User: The target is a FAS1-like dehydratase domain-containing protein from Pontibacillus: MEKWKDAQTDRIPITITRDEVRRFAKGVIEENLIYFDEEKAREQGFEDLPLPVTMPVTFWHYFSIPWLKEVSEPLIHGKQGFEYHHPLICNHTYQGQLILNDVYEKTGSKGTMIFLEHTLNLYSQEELHAEVFTTLILFKKEGV

The starting binder is a nanobody: EVQLVESGGGLVQAGGSLRLSCVASGIGANVNYAAWYRQPPGNERDWVATILLFMTLYADSVKGRFTVSRDNAKNTLYLQMNSLEPEDTATYYCWDILKDIWGQGTLVTVSS

Co-folded model of the target and the binder:
Amino acid sequence: MEKWKDAQTDRIPITITRDEVRRFAKGVIEENLIYFDEEKAREQGFEDLPLPVTMPVTFWHYFSIPWLKEVSEPLIHGKQGFEYHHPLICNHTYQGQLILNDVYEKTGSKGTMIFLEHTLNLYSQEELHAEVFTTLILFKKEGV
Amino acid sequence: EVQLVESGGGLVQAGGSLRLSCVASGIGANVNYAAWYRQPPGNERDWVATILLFMTLYADSVKGRFTVSRDNAKNTLYLQMNSLEPEDTATYYCWDILKDIWGQGTLVTVSS
Repeated sequence: MEKWKDAQTDRIPITITRDEVRRFAKGVIEENLIYFDEEKAREQGFEDLPLPVTMPVTFWHYFSIPWLKEVSEPLIHGKQGFEYHHPLICNHTYQGQLILNDVYEKTGSKGTMIFLEHTLNLYSQEELHAEVFTTLILFKKEGV
Repeated sequence: EVQLVESGGGLVQAGGSLRLSCVASGIGANVNYAAWYRQPPGNERDWVATILLFMTLYADSVKGRFTVSRDNAKNTLYLQMNSLEPEDTATYYCWDILKDIWGQGTLVTVSS
């Protein structure tokens, strides 16, 4: 796994529709009308429906992730974080890129764990609009 | 076309446990972005839990008692329900958030 440190995907265009925003907002029990009604969103200063804060977690679906292809072990979710420099807006095309920033080990009561620290970057042109941080954990194989 | 089929419901005594399954089938089926809802008799559907790839979210009423997990090799979402109470009696549904597809539901009855 350590050989994959600093590996990154290609940049992939991602565009989210209004209907996709509405569906996701319903699925995470978001009630603010800015996620459902474009006129309400515009009244609050958005060009169109903004994406709910957690929605970029679904963007992992768009990537082919080489450092995870050979992983057969269950992946355990550690931490999830978000850094927004600008809101993400539906019907805008962002360039997404997933990066494995760090790979490290910790020994705990259940054995040695491998931590995989990911950042998903979302650009509008060359300006970074959002960062999605995801820690994945797997147990180190003993004697394999 | 993707289809979702829930199973594992039944009658259980209060304090007991039950594990529900939701199997996704069809071209492009997966359980990466899904939710569990429940509908108590004579009431509206209530949210139970959501899974977003690696992140899980729970309603306050089930937090600590219910656990969502999945087996991607089997395209199956699970809901492990522990310390069941009569108030957990409902038909349980799984929902594919991105495809907007519901399963048919599986009935859970918790007796006192």

How does it sit on the target?

Model: It has no reliable placement. All structures here are computed models, and the outcomes are predictions drawn from them, not measurements. Numbering runs sequentially along each chain, not by an antibody scheme. Each trial alters the best design so far, called the template.

User: With phenylalanine in place of Leu52 in CDR2, does the nanobody bind more or less avidly?

Model: Less avidly, the prediction suggests. Neither version settles into a clear position, so contacts cannot explain why.

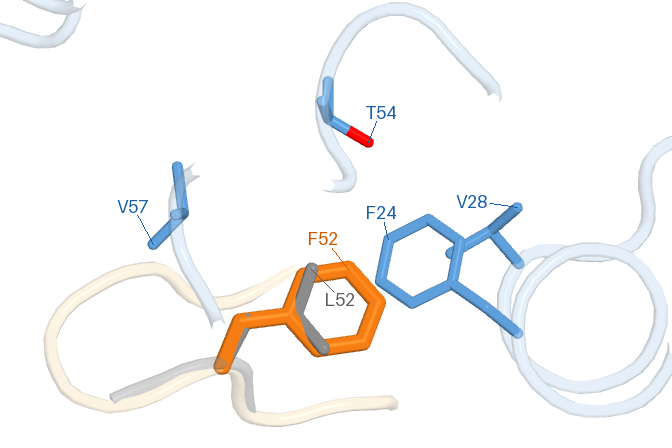
Phenylalanine in place of Leu52, with the old side chain gray, the new one orange, and target Phe24, Val28, Thr54 and Val57 blue. The close-ups each come from a single predicted structure, whose polar contacts are dashed; some don't hold up in repeat predictions, and the text doesn't count them.

User: What happens with tyrosine in place of neighboring Leu53?

Model: Predicted binding is roughly unchanged, and the placement remains uncertain. Leucine stays.

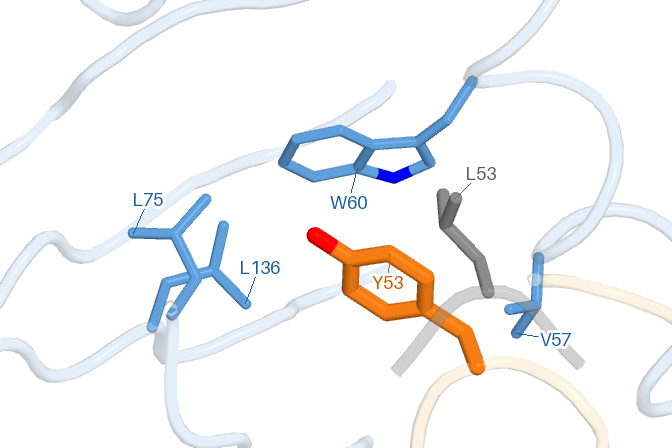
Tyrosine in place of Leu53, with target Val57, Trp60 and Leu75.

User: Does tryptophan in place of Phe54, also in CDR2, make a stronger binder?

Model: No, it is expected to bind about as well, still without a definite orientation.

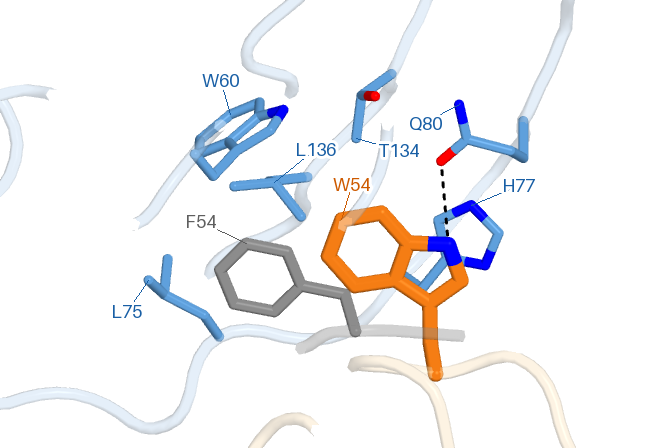
Tryptophan in place of Phe54, with target Trp60, Leu75 and His77.

User: Does arginine in place of CDR2's Leu57 disrupt association?

Model: No, modeled association is essentially unaffected. The docking stays unresolved, and the template keeps leucine.

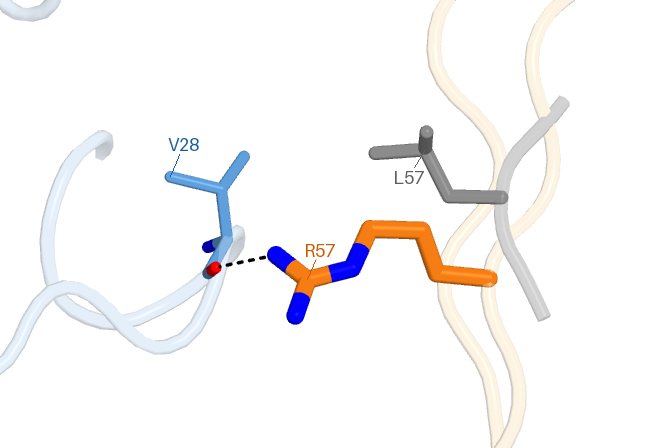
Arginine in place of Leu57, with target Val28.

User: Is binding gained or reduced with lysine in place of Tyr33 in CDR1?

Model: Reduced, by prediction, with no trustworthy contacts to supply a reason.

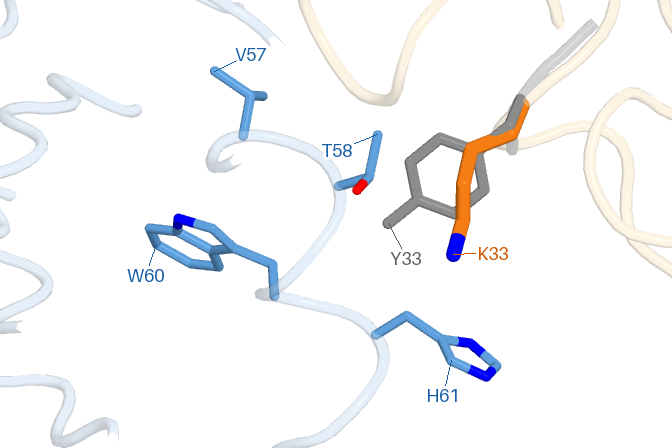
Lysine in place of Tyr33, with target Val57, Thr58, Trp60 and His61.

User: With asparagine in place of Phe54, does the nanobody bind better or worse than the template?

Model: Better; predicted binding improves, and this becomes the template. The nanobody now has a defined position, with Asn54 hydrogen-bonding to the backbone of Gly78 in a target strand. A small amide can probably pair with exposed backbone in a way that bulky phenylalanine and tryptophan cannot.

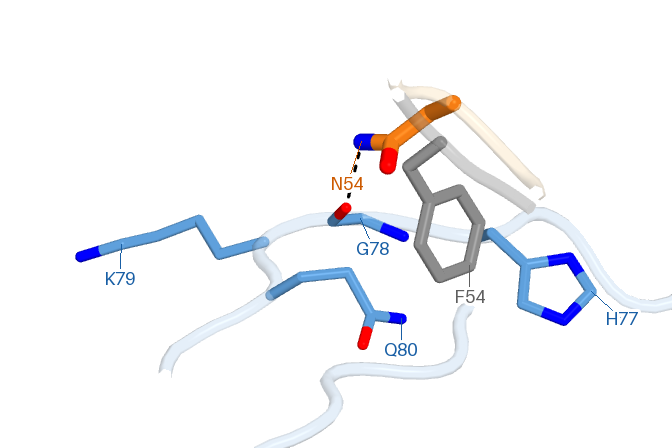
Asparagine in place of Phe54, the two binders superimposed, with target His77, Gly78, Lys79 and Gln80.

User: Asn32 in CDR1 only grazes target His77. With threonine in its place, is binding more or less avid?

Model: Far less avid in the model, and the placement becomes uncertain. So faint a contact doesn't explain this; perhaps asparagine supports the loop's shape.

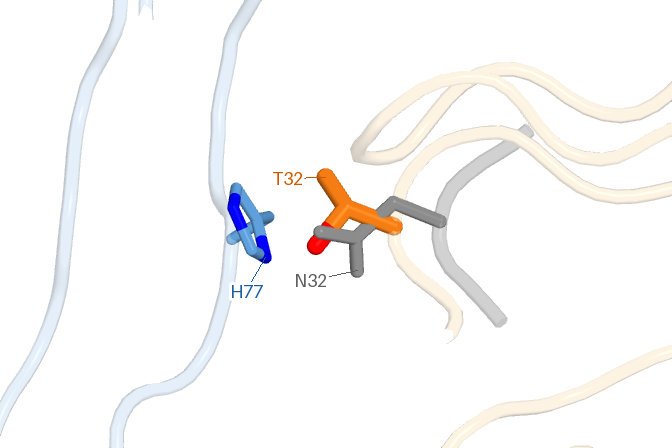
Threonine in place of Asn32, with target His77.

User: The binder's Leu53 rests against target Val57 and His77. What happens with glycine in its place?

Model: Predicted binding gets much weaker, and no clear docking remains. Glycine removes the packing side chain and loosens the loop, either of which could be responsible.

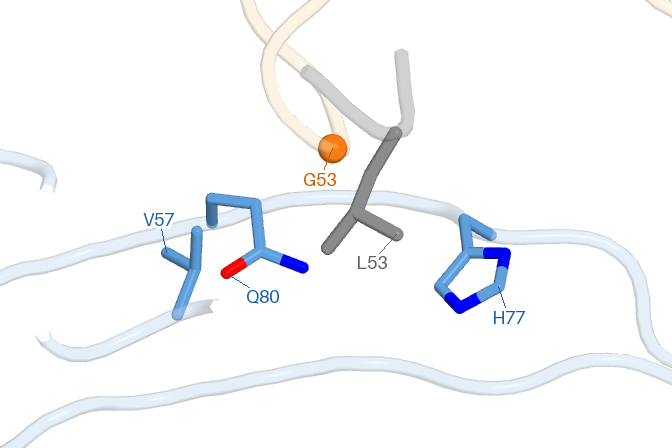
Glycine in place of Leu53, overlaid on the template's pose, with target Val57, His77 and Gln80.

User: The binder's Leu52 nestles against Phe24 and Val28 on a target helix. Does lysine in its place make a stronger binder?

Model: No, a far weaker one is predicted, with no settled orientation. Burying a charge against those nonpolar residues is probably costly.

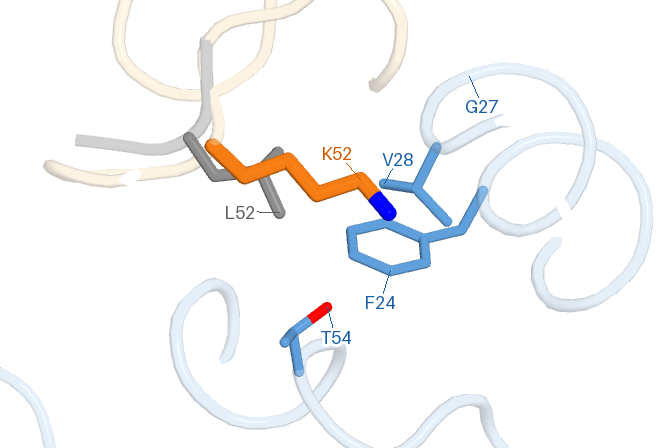
Lysine in place of Leu52, overlaid on the template's pose, with target Phe24, Gly27, Val28 and Thr54.

User: Ile97 in CDR3 lies against target Phe24 and Gly27, and its backbone hydrogen-bonds to target Arg23. Does threonine in its place disrupt association?

Model: Yes, modeled association is severely disrupted, leaving the position undefined. Threonine is likely too small and polar to cover this helix face.

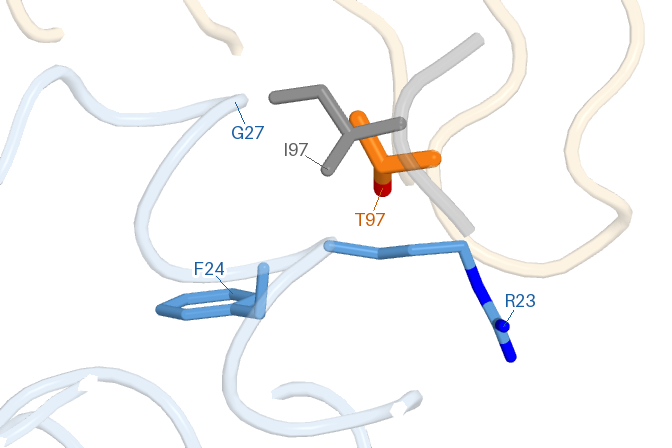
Threonine in place of Ile97, with target Arg23, Phe24 and Gly27.

User: Is binding gained or reduced with asparagine in place of Leu53, which contacts target Val57 and His77?

Model: Greatly reduced, by prediction, with no dependable placement. Asparagine is close to leucine in size, so the site seems to need nonpolar surface as well as bulk.

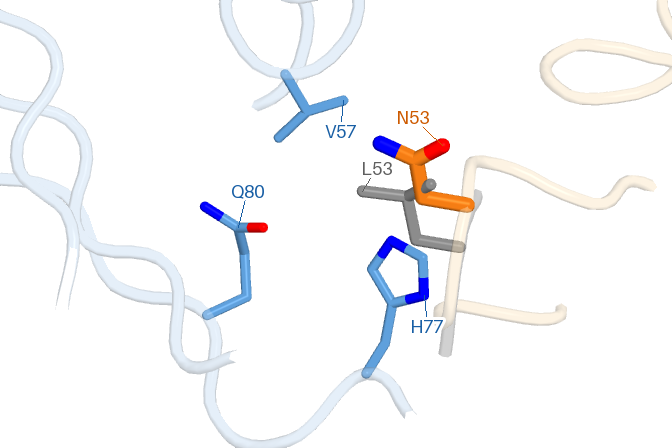
Asparagine in place of Leu53, with target Val57, His77 and Gln80.

User: Take leucine in place of Ile97, which meets target Arg23, Phe24 and Gly27. Is that better or worse than the template?

Model: Neither; computed binding is about the same, so isoleucine stays. Leucine keeps the same packing and backbone hydrogen bond, while the binder's Leu98 trades target Thr58 for His61. A similarly sized hydrophobic residue apparently serves equally well.

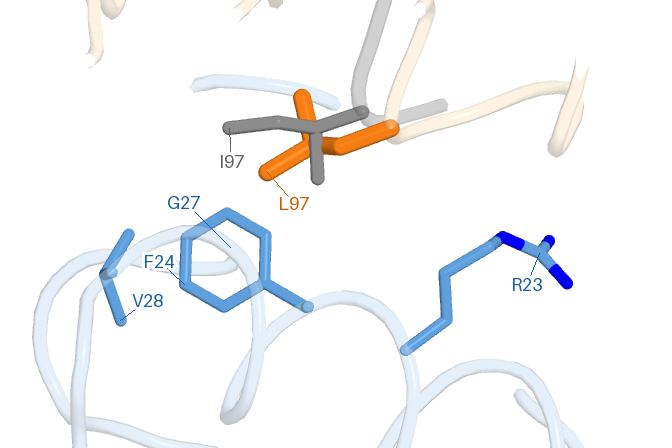
Leucine in place of Ile97, with target Arg23, Phe24, Gly27 and Val28.

User: With glutamine in place of Ile97, against that same helix, does the nanobody bind more or less avidly?

Model: Far less avidly, the model suggests, and the docking is again unclear. Glutamine has ample length, so polarity is the likelier problem.

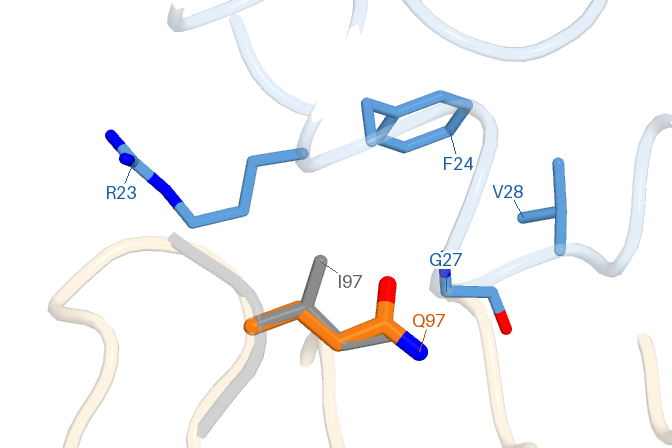
Glutamine in place of Ile97, overlaid on the template's pose, with target Arg23, Phe24, Gly27 and Val28.

User: The binder's Leu57 leans on target Val28. What happens if we go with lysine in its place?

Model: Predicted binding improves greatly, and Lys57 joins Asn54 in the template. It lies along Ile29 in a target loop and hydrogen-bonds to its backbone, while the binder's Leu98 gains contact with target His61. Lysine probably suits this spot by combining a nonpolar stem with a hydrogen-donating tip. Arginine offers similar chemistry without a gain, but its trial lacks Asn54 and a defined placement, so the two aren't directly comparable.

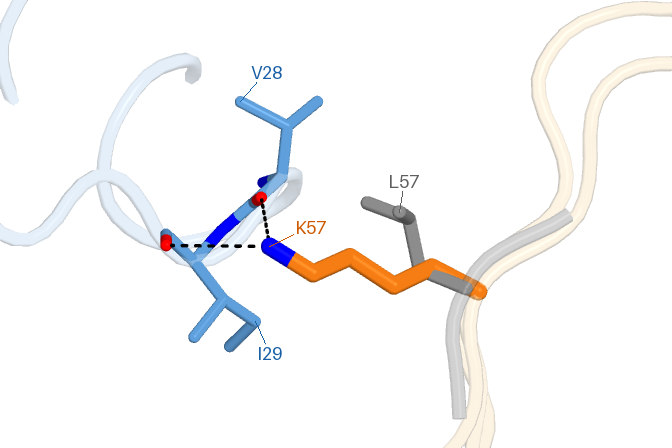
Lysine in place of Leu57, with target Val28 and Ile29.

User: Ile97 still meets target Arg23, Phe24 and Gly27. Does phenylalanine in its place make a stronger binder?

Model: Yes, stronger by prediction, and the replacement is carried forward. Phe97 keeps those contacts and also reaches target Val28, though the binder's Tyr33 loses its packing against target Val57. The ring probably covers more of the helix, with room left by Gly27's lack of a side chain.

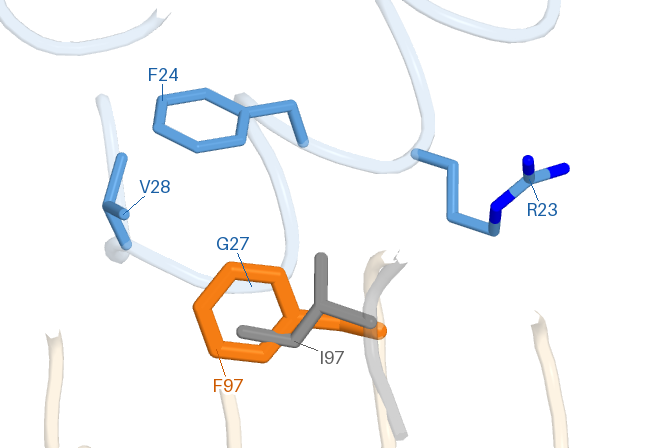
Phenylalanine in place of Ile97, with target Arg23, Phe24, Gly27 and Val28.

User: The binder's Tyr33 hydrogen-bonds to the target backbone at Val57 and presses on target Thr58. Does threonine in its place disrupt association?

Model: No, predicted association is about the same, and tyrosine stays. Thr33 only brushes Thr58, while the binder's Met55 picks up target Thr54. Either tyrosine's contacts contribute little or the new one compensates.

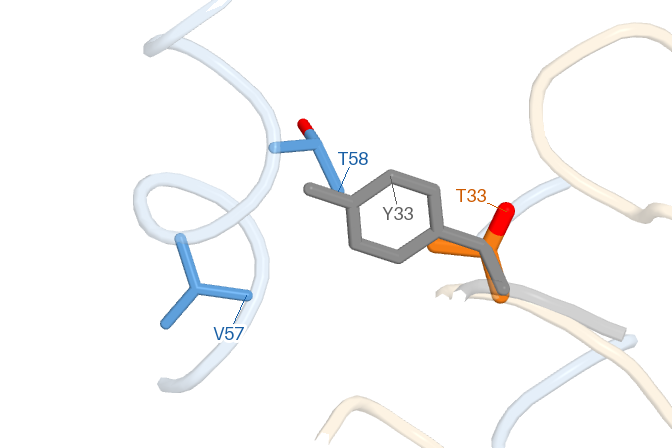
Threonine in place of Tyr33, with target Val57 and Thr58.

User: Asp100 in CDR3 sits against target Arg23. Is binding gained or reduced with glutamine in its place?

Model: Sharply reduced in the prediction, with no reliable placement left. Losing a negative charge beside arginine may be the cause, although the template shows no salt bridge there.

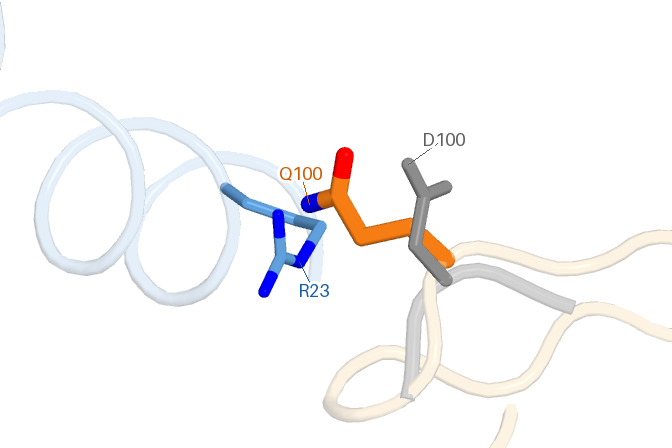
Glutamine in place of Asp100, overlaid on the template's pose, with target Arg23.

User: Which design is best overall?

Model: The one carrying Asn54, Lys57 and Phe97, which has a confidently modeled interface and is predicted to bind far better than the start: EVQLVESGGGLVQAGGSLRLSCVASGIGANVNYAAWYRQPPGNERDWVATILLNMTKYADSVKGRFTVSRDNAKNTLYLQMNSLEPEDTATYYCWDFLKDIWGQGTLVTVSS

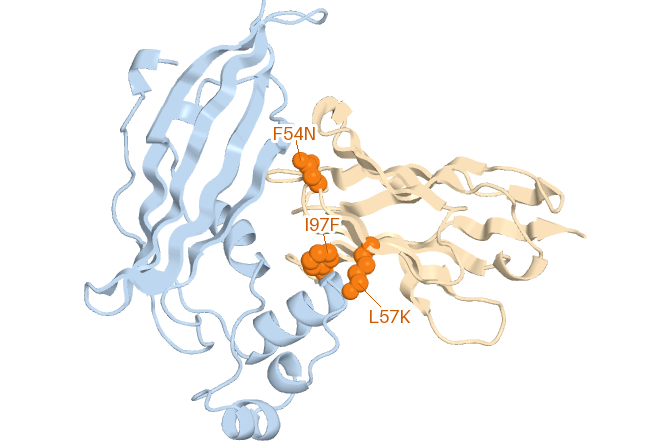
The whole final complex, with the target pale blue, the binder pale orange and side chains that differ from the start as orange spheres.

User: What does this target want from a binder?

Model: The predictions favor a hydrophobic center with polar partners around it. Binder position 97 covers target Phe24, Gly27 and Val28, where phenylalanine does best of those tried. Leu52 meets target Phe24, Thr54 and Val57, and Leu53 meets target Val57 and His77.

Around these, Asn54 hydrogen-bonds to the target backbone at His77 and Gly78, Lys57 does so at Ile29, and acidic Asp100 sits beside target Arg23. The binder's Trp95, Leu98 and framework residues such as Trp47 and Arg70 also make contact, but no trial tests their importance.

The predictions argue against polar residues at 97, glycine or asparagine at 53, lysine at 52, threonine at 32 and glutamine at 100. Phenylalanine at 52 and lysine at 33 are also disfavored, though only on evidence from the poorly placed starting design. Position 33 otherwise looks more forgiving, accepting either tyrosine or threonine.